Mutating an antibody against a short chain dehydrogenase

The target is a short chain dehydrogenase from Gammaproteobacteria, possibly just one domain of it: MSVLITGSTDGIGLATAKQLVGQGVDVALHGRNPDKLDAALADVKGVSKGSTVTAFAADLSDLEQVASLAETVLYWTAAAPRGF

The starting antibody Fv, with heavy (H:) and light (L:) chains each numbered sequentially, is: VH: DVQLQESGPSLVKPSQTLSLTCSVTGDSVTSNSWSWIRKFPGNRLEYMGYVSFTGKATYNPSLKSRISITRDTSKNQYYLDLNSVTTEDTATYYCANFMPEYWGQGTLVTVSA VL: DIVLTQSPATLSVTPGNSVSLSCRASQSVIEHLHWYQQKSHESPRLLIKAATTRASGIPSRFSGSGSGTDFTLSINSVETEDFGMYFCQQVSLWPFTFGGGTKLEIK

The two are predicted to dock like this:
């Protein structure tokens, strides 16, 4: 099971990511700031129990970055069927 | 085995539209996302854009509104249209999947008067 | 756009020796960096995906390392078929970009 958590470099998003990896869920983090994203990634990986943790940067006010984020996340999950 | 094959003209005049076709075999054009990538003289690569498995296209801002990527699911093909070309658009054009992992063989397009 | 700087531009090596190729990003790309090989008159070939994962069918003498902004492709015991161009590519932030390449040539 794989989950993308937008705005997950701190606060509730980061806490949610940590809970999910502790339950064995694969998690993709998201944030706009690459330094905060790197720090959050290291933090979440530190509590993972074998689940995959990655991160994607995107400015959600930029529609092309939003589109690319969505496509990249789907590719990362080994893409669920593309019948959306 | 996924195979990609570019086709189209090798010579285009300035101000015209460069139009290329990618034929996809071994996979459905609706089962993946498909891109166009070009390689300029001097070995510089540019990821031009892609058409998503949903049929929506996303373009490199460097190409602004000159680029269009579309697909035809009945022919299992997707297309590049590049408007208002100049000699700076001379490059080898590759079709590829999203990542990319699979590349066509490439087709050299020269823009010259 | 994220700029990828590859160094050196050209690397001359005697077959059997080992080499390392550098790719540096202008901002963190996390682990979302791929390496490609392109020989004369051929299409690019994916070698390493996600900084460290060899693509299917790639010999174990190729390995990738790094994260964030500093990445390395290593080739242990270079073989004659390894000569050609090597490109890195980031897929972290749209638009996706490539490095300028490193040419690996026989010494």
């Amino acid at each position: 099971m794989s989950v993308l958590i937008t705005g997950s470099t701190d606060g509730i998003g980061l806490a949610t990511a940590k809970q999910l990896v502790g339950q064995g869920v694969d998690v993709a983090l998201h944030g706009r700031n690459p330094d905060k994203l790197d720090a959050a990634l290291a933090d979440v990986k530190g509590v993972s129990k074998g689940s995959t943790v990655t991160a994607f940067a995107a400015d959600l006010s930029d529609l092309e970055q939003v589109a690319s984020l969505a496509e990249t996340v789907l590719y990362w999950t080994a893409a669920a069927p593309r019948g959306f | 085995d996924v195979q990609l094959q570019e086709s189209g003209p090798s010579l285009v005049k300035p101000s015209q539209t460069l139009s290329l076709t990618c034929s996809v075999t071994g996979d459905s054009v609706t089962s993946n996302s498909w891109s166009w990538i070009r390689k300029f003289p001097g070995n510089r690569l540019e990821y031009m854009g892609y058409v998503s498995f949903t049929g929506k296209a996303t373009y490199n801002p460097s190409l602004k509104s000159r680029i269009s990527i579309t697909r035809d699911t009945s022919k299992n093909q997707y297309y590049l249209d590049l408007n208002s070309v100049t000699t700076e658009d001379t490059a080898t054009y590759y079709c590829a999947n999203f990542m990319p992992e699979y590349w066509g063989q490439g087709t050299l397009v020269t823009v010259s008067a | 756009d994220i700029v990828l700087t590859q160094s050196p531009a050209t690397l001359s090596v005697t077959p059997g020796n080992s080499v390392s190729l550098s790719c540096r990003a202008s901002q963190s790309v996390i682990e979302h960096l791929h390496w490609y090989q392109q020989k004369s008159h051929e299409s690019p070939r994916l070698l390493i995906k996600a900084a460290t994962t060899r693509a299917s069918g790639i010999p174990s003498r190729f390995s990738g390392s790094g994260s964030g902004t500093d990445f390395t492709l290593s080739i242990n015991s270079v073989e004659t078929e390894d000569f050609g161009m090597y490109f890195c590519q980031q897929v972290s932030l749209w638009p996706f970009t490539f490095g300028g390449g490193t040419k690996l040539e026989i010494k």

Every structure and every effect on binding described here comes from computation, not from measurement.

Q: What does H:F98Y+L:A50K do to the starting design? H:F98, in CDR-H3, rests against E71, T72 and Y75 on a target helix (residues without a prefix are always the target's). L:A50, in CDR-L2, has no stable contact.

A: The pair is predicted to be advantageous, and this design becomes the parent, the best so far, on which the next mutations are made. H:Y98 keeps the old packing and adds hydrogen bonds to T72 and the backbone of S68. L:K50 lies against W76, as H:M99 and L:H34 now do too. A hydroxyl that finds polar partners is a plausible source of the gain, but this step cannot divide the credit between the mutations.

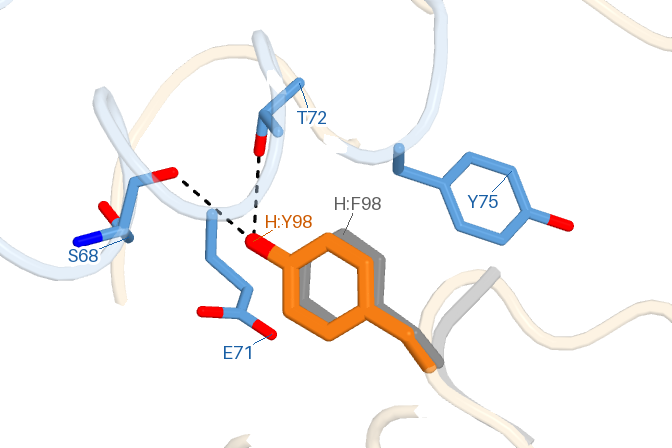
H:F98Y beside S68, E71, T72 and Y75, with the old side chain in gray, the new one in orange and target residues in blue. The close-ups each come from a single predicted structure, whose polar contacts are dashed; the discussion ignores those that don't recur across predictions.

Q: How does H:Y50T fare? The tyrosine sits in CDR-H2 and packs against E71.

A: It is predicted to be damaging, so the parent stays. Threonine hardly reaches E71. Although H:S52 gains packing there, H:S33 and H:F53 lose theirs, and L:L93 loses Q65. The large ring probably both covers the glutamate and helps seat the neighboring residues.

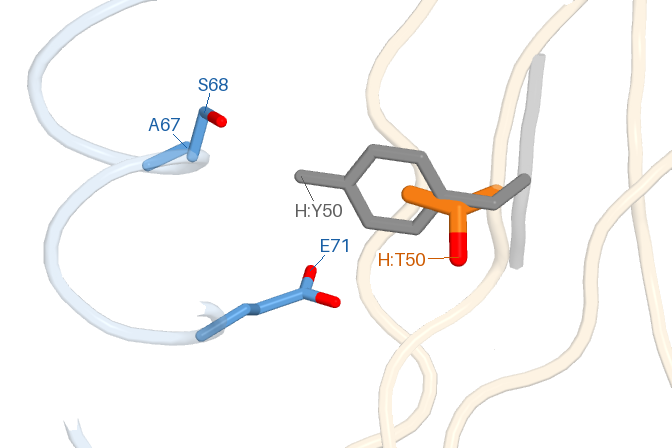
H:Y50T with target residues A67, S68 and E71.

Q: What about H:Y50R, which puts a positive charge in place of the ring lying on E71?

A: This mutation is predicted to be damaging as well. Arginine does pack against E71 and forms a salt bridge with it, but H:S52 loses its hydrogen bond to that glutamate, and H:S33 and H:F53 no longer pack there. An added salt bridge apparently does not pay for disturbing the contacts already arranged around E71.

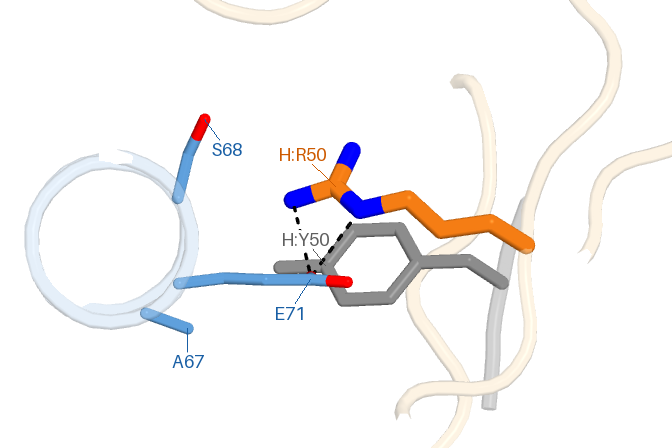
H:Y50R with target residues A67, S68 and E71.

Q: What happens with H:Y98L? The parent's tyrosine covers E71, T72 and Y75 and hydrogen bonds to T72 and the S68 backbone.

A: The change is predicted to be damaging. Leucine holds on to E71 alone. L:F96 picks up T72, but the packing of H:S33 on E71 and of L:W94 on E64 disappears. Leucine is shorter and has no hydroxyl, so being hydrophobic seems insufficient here.

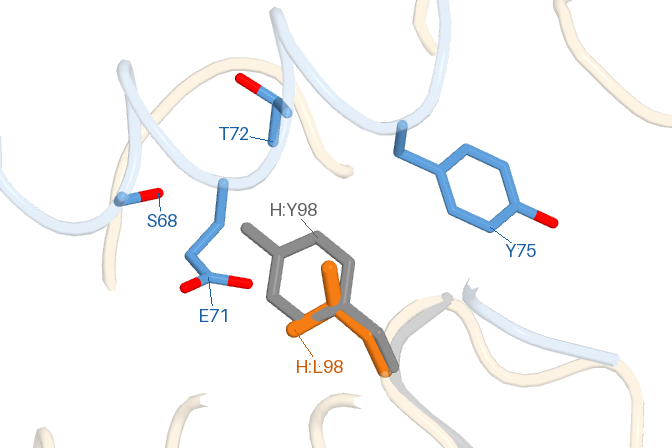
H:Y98L with target residues S68, E71, T72 and Y75.

Q: Does H:S28Y matter? This CDR-H1 serine makes no lasting contact with the target.

A: It is predicted to be tolerated, leaving the design about level with the parent, and it is not carried forward. Tyrosine finds no lasting contact either, presumably because the position is too far from the target for extra size to count.

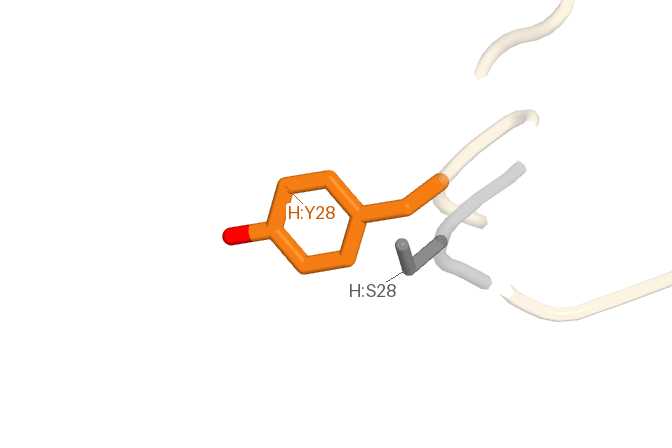
H:S28Y, with no target residue near enough to be drawn.

Q: And next door, what does H:D27W do? In the parent this aspartate also lacks a stable partner on the target.

A: The swap is predicted to be tolerated, with no real gain, and the parent is unchanged. Tryptophan does settle against P81, R82 and G83, near the end of the target chain. That stretch may be too mobile to reward packing, though the contacts alone do not explain the flat result.

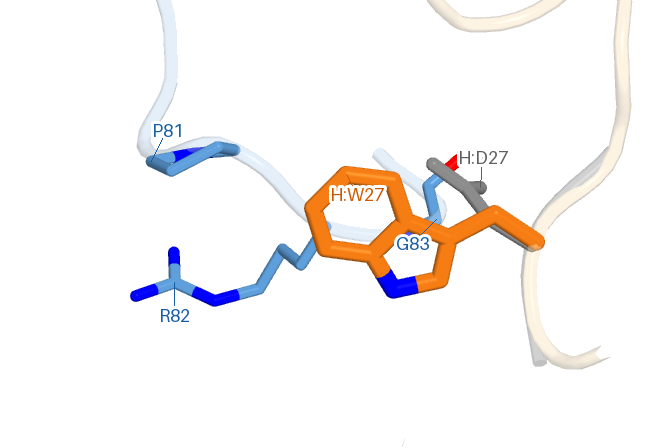
H:D27W with target residues P81, R82 and G83.

Q: What comes of H:S31E, at a CDR-H1 serine that just grazes R82?

A: Glutamate is predicted to be tolerated, making little difference, and is not kept. An acid near an arginine could form a salt bridge, but none appears, and H:E31 merely brushes P81. Trading one marginal contact for another likely changes little.

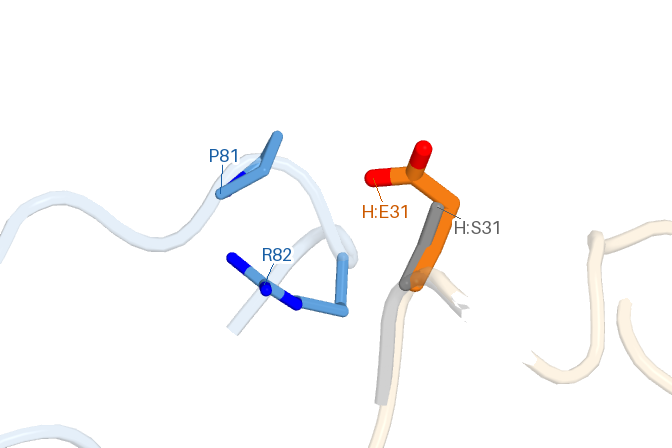
H:S31E with target residues P81 and R82.

Q: How does H:Y98H compare? It puts a smaller, polar ring where tyrosine spans E71, T72 and Y75 and bonds to S68 and T72.

A: Histidine is predicted to be damaging. Like leucine, it packs only against E71. H:S33 loses its packing on that residue, and H:M99 and L:H34 come away from W76. Histidine can form hydrogen bonds, but it probably lacks the length to reach tyrosine's partners.

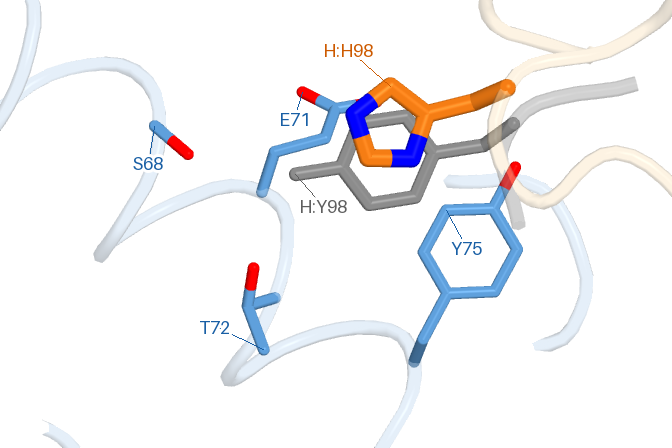
H:Y98H with target residues S68, E71, T72 and Y75.

Q: What is the effect of H:N97Y? This CDR-H3 asparagine is only faintly in touch with Y75.

A: The mutation is predicted to be damaging. Tyrosine skims Y75 and P81 without packing firmly on either. The contacts give no clear cause, although a bulky ring at the base of CDR-H3 might disturb the loop that presents H:Y98.

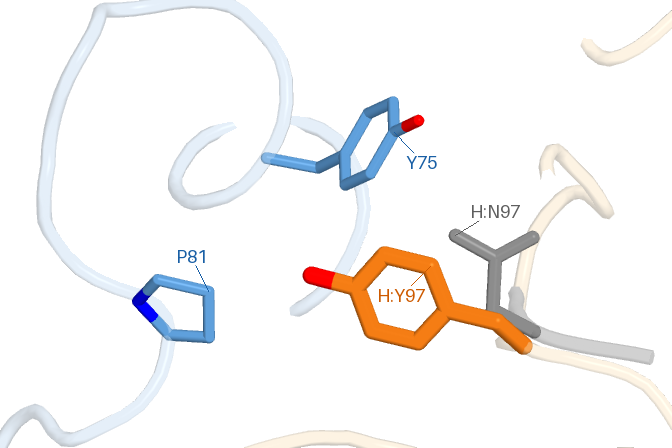
H:N97Y with target residues Y75 and P81.

Q: On the light chain, what does L:I30W bring? The CDR-L1 isoleucine lies against L37 on another target helix and against A55 and F56 on a strand.

A: It is predicted to be advantageous and joins the parent. Tryptophan keeps L37 and A55, gives up F56, extends to P34 and A57, and hydrogen bonds to D38. L:L93 gains A58, while L:S28 loses its own hydrogen bond to D38. The indole seems well suited to this mostly nonpolar patch, with a broad face to bridge helix and strand and an NH for the acid at its edge.

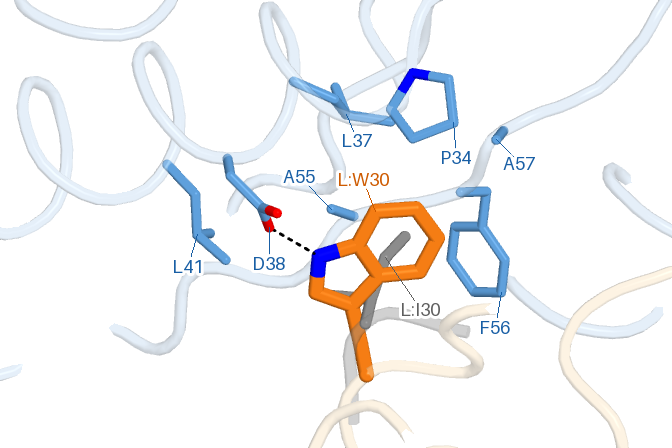
L:I30W with target residues P34, L37, D38, L41, A55, F56 and A57.

Q: In this parent, how does H:Y50N turn out, with a small amide replacing the ring on E71?

A: Asparagine is predicted to be damaging. It makes only glancing contact with E71. Hydrogen bonds from H:S52 to E71 and from H:Y98 to the T72 backbone are lost, as is the packing of H:M99 on W76. New hydrogen bonds, from L:E31 and L:H32 to T54 and from L:K50 to the W76 backbone, do not compensate. As with threonine and arginine, removing the ring appears to unsettle the contacts around E71.

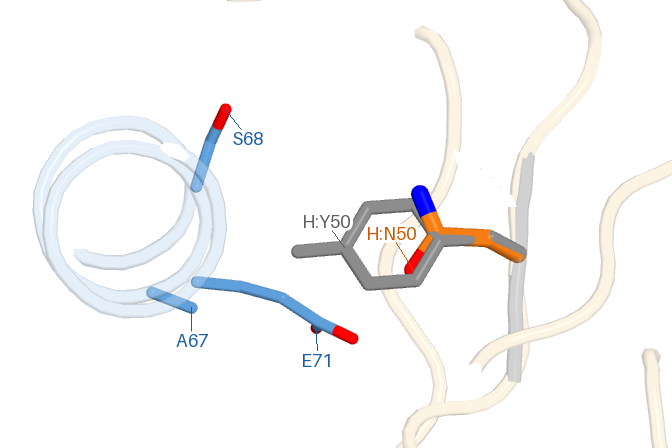
H:Y50N with target residues A67, S68 and E71.

Q: What follows from H:T58R? The CDR-H2 threonine packs against E64, near the start of the helix that carries E71.

A: This one is predicted to be severely damaging. The complex no longer has a reliably modelled arrangement, so there are no new contacts to interpret. Arginine beside glutamate looks attractive on paper. Its length may be hard to accommodate here, but that is conjecture.

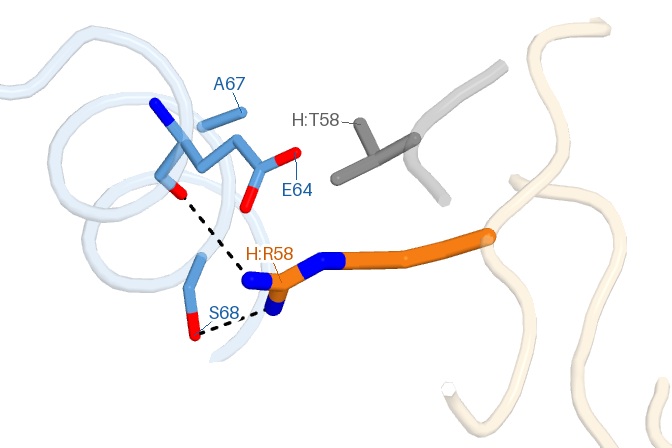
H:T58R with target residues E64, A67 and S68.

Q: What does L:S28L change? Since L:W30 arrived, this CDR-L1 serine has had no consistent target contact.

A: Leucine is predicted to be advantageous, giving a new parent. It packs against P34 and D38, while L:W30 adds packing on D38 and L41, and H:K64 meets the target's E64. Some contacts go: H:M99 with W76, and the hydrogen bonds from H:Y98 to the T72 backbone and from H:E101 to Y75. The likely benefit is that an idle position now extends the nonpolar surface beside the tryptophan.

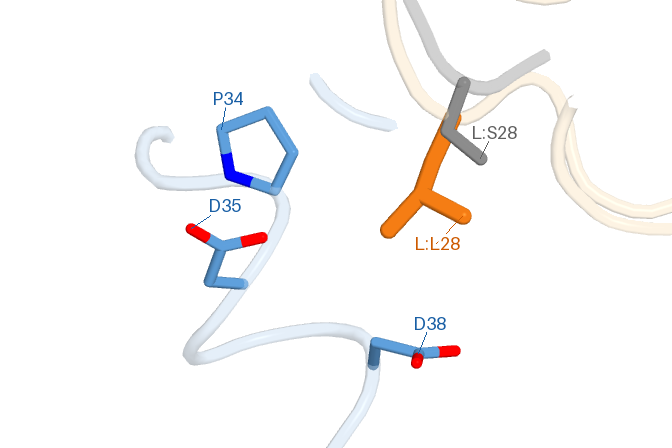
L:S28L with target residues P34, D35 and D38.

Q: What is the result of H:T58V+H:Y98G? H:T58 rests on E64, and H:Y98 packs along E71, T72 and Y75 with hydrogen bonds to T72 and the S68 backbone.

A: Together they are predicted to be severely damaging. Valine only brushes E64 and A67, and glycine leaves the helix for faint contacts with G83 and F84. H:Y50 and L:F96 now touch F84 and L:W30 regains F56, while H:K64 loses E64 and L:W94 loses Q65. Removing the tyrosine side chain is a likely contributor, given the leucine and histidine results, but neither mutation is tested alone, so valine's share is unknown.

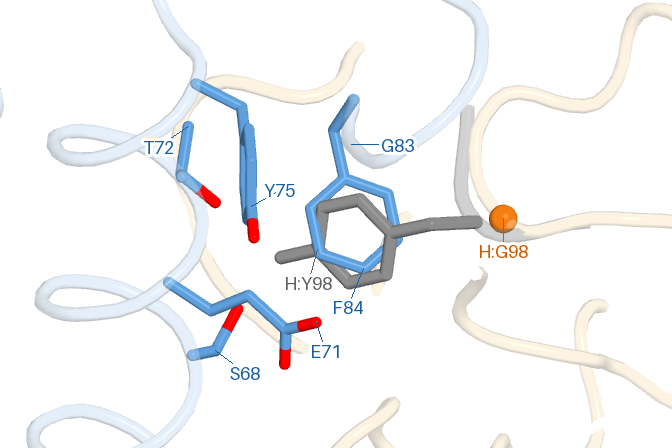
H:Y98G with target residues S68, E71, T72, Y75, G83 and F84.

Q: How does L:V91Y play out? This CDR-L3 valine sits at the very edge of contact with T72.

A: The mutation is predicted to be advantageous and is carried into the parent. Tyrosine packs properly against T72, although the contact between H:K64 and E64 drops away. The longer side chain probably fills space that valine leaves open, beside the same threonine that H:Y98 engages.

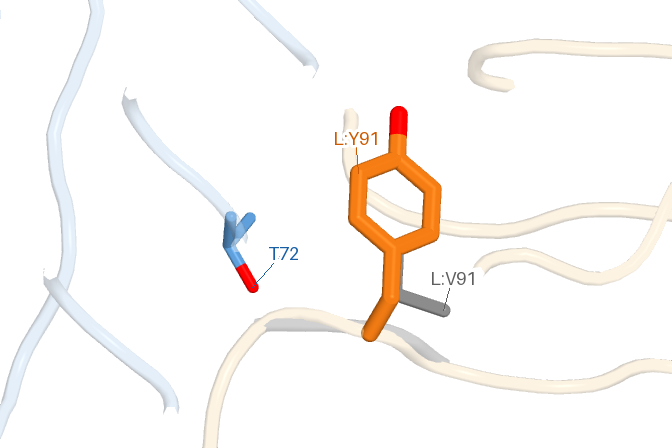
L:V91Y with target residue T72.

Q: What about L:L93I, which exchanges the CDR-L3 leucine lying on A58 and Q65 for its isomer?

A: Isoleucine is predicted to be damaging, and the parent stands. It keeps Q65 but touches A57 instead of A58. So small a shift does not clearly explain the loss. Branching closer to the backbone may suit the loop or the surface less well.

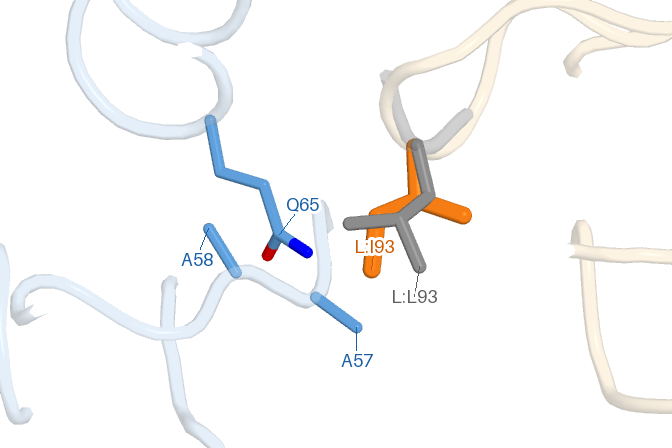
L:L93I with target residues A57, A58 and Q65.

The best design overall carries H:F98Y+L:A50K+L:I30W+L:S28L+L:V91Y. It is predicted to be a large improvement on the start, and its interface is modelled with confidence. Its sequence is: VH: DVQLQESGPSLVKPSQTLSLTCSVTGDSVTSNSWSWIRKFPGNRLEYMGYVSFTGKATYNPSLKSRISITRDTSKNQYYLDLNSVTTEDTATYYCANYMPEYWGQGTLVTVSA VL: DIVLTQSPATLSVTPGNSVSLSCRASQLVWEHLHWYQQKSHESPRLLIKKATTRASGIPSRFSGSGSGTDFTLSINSVETEDFGMYFCQQYSLWPFTFGGGTKLEIK

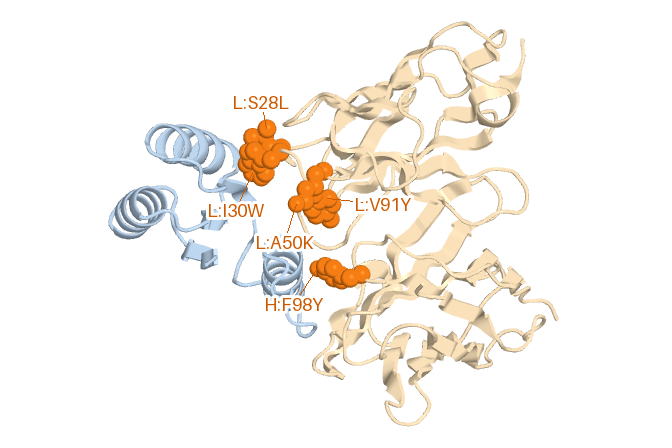
The whole final complex, with the target in pale blue, the antibody in pale orange and side chains that differ from the start as orange spheres.

For this target, the predictions favor aromatic side chains along the helix face from E64 to Y75. They prefer tyrosine at H:98 for packing and hydrogen bonds around S68 and T72, at H:50 to cover E71, and at L:91 to reach T72. H:S33 and H:S52 supply hydrogen bonds to E71, with H:F53, H:M99 and L:W94 adding packing on the helix, though no step varies these positions.

On the neighboring patch, they favor tryptophan at L:30, spanning P34, L37, L41, A55 and A57 and bonding to D38, with leucine beside it at L:28. Leucine is also preferred over isoleucine at L:93. The value of L:K50 is uncertain, since it is never tested alone and is not among the final design's main contacts.

The predictions argue against smaller side chains at H:50 or H:98, tyrosine at H:97, and arginine at H:50 or H:58, despite the nearby glutamates. The mutations tried at H:27, H:28 and H:31 offer no predicted gain.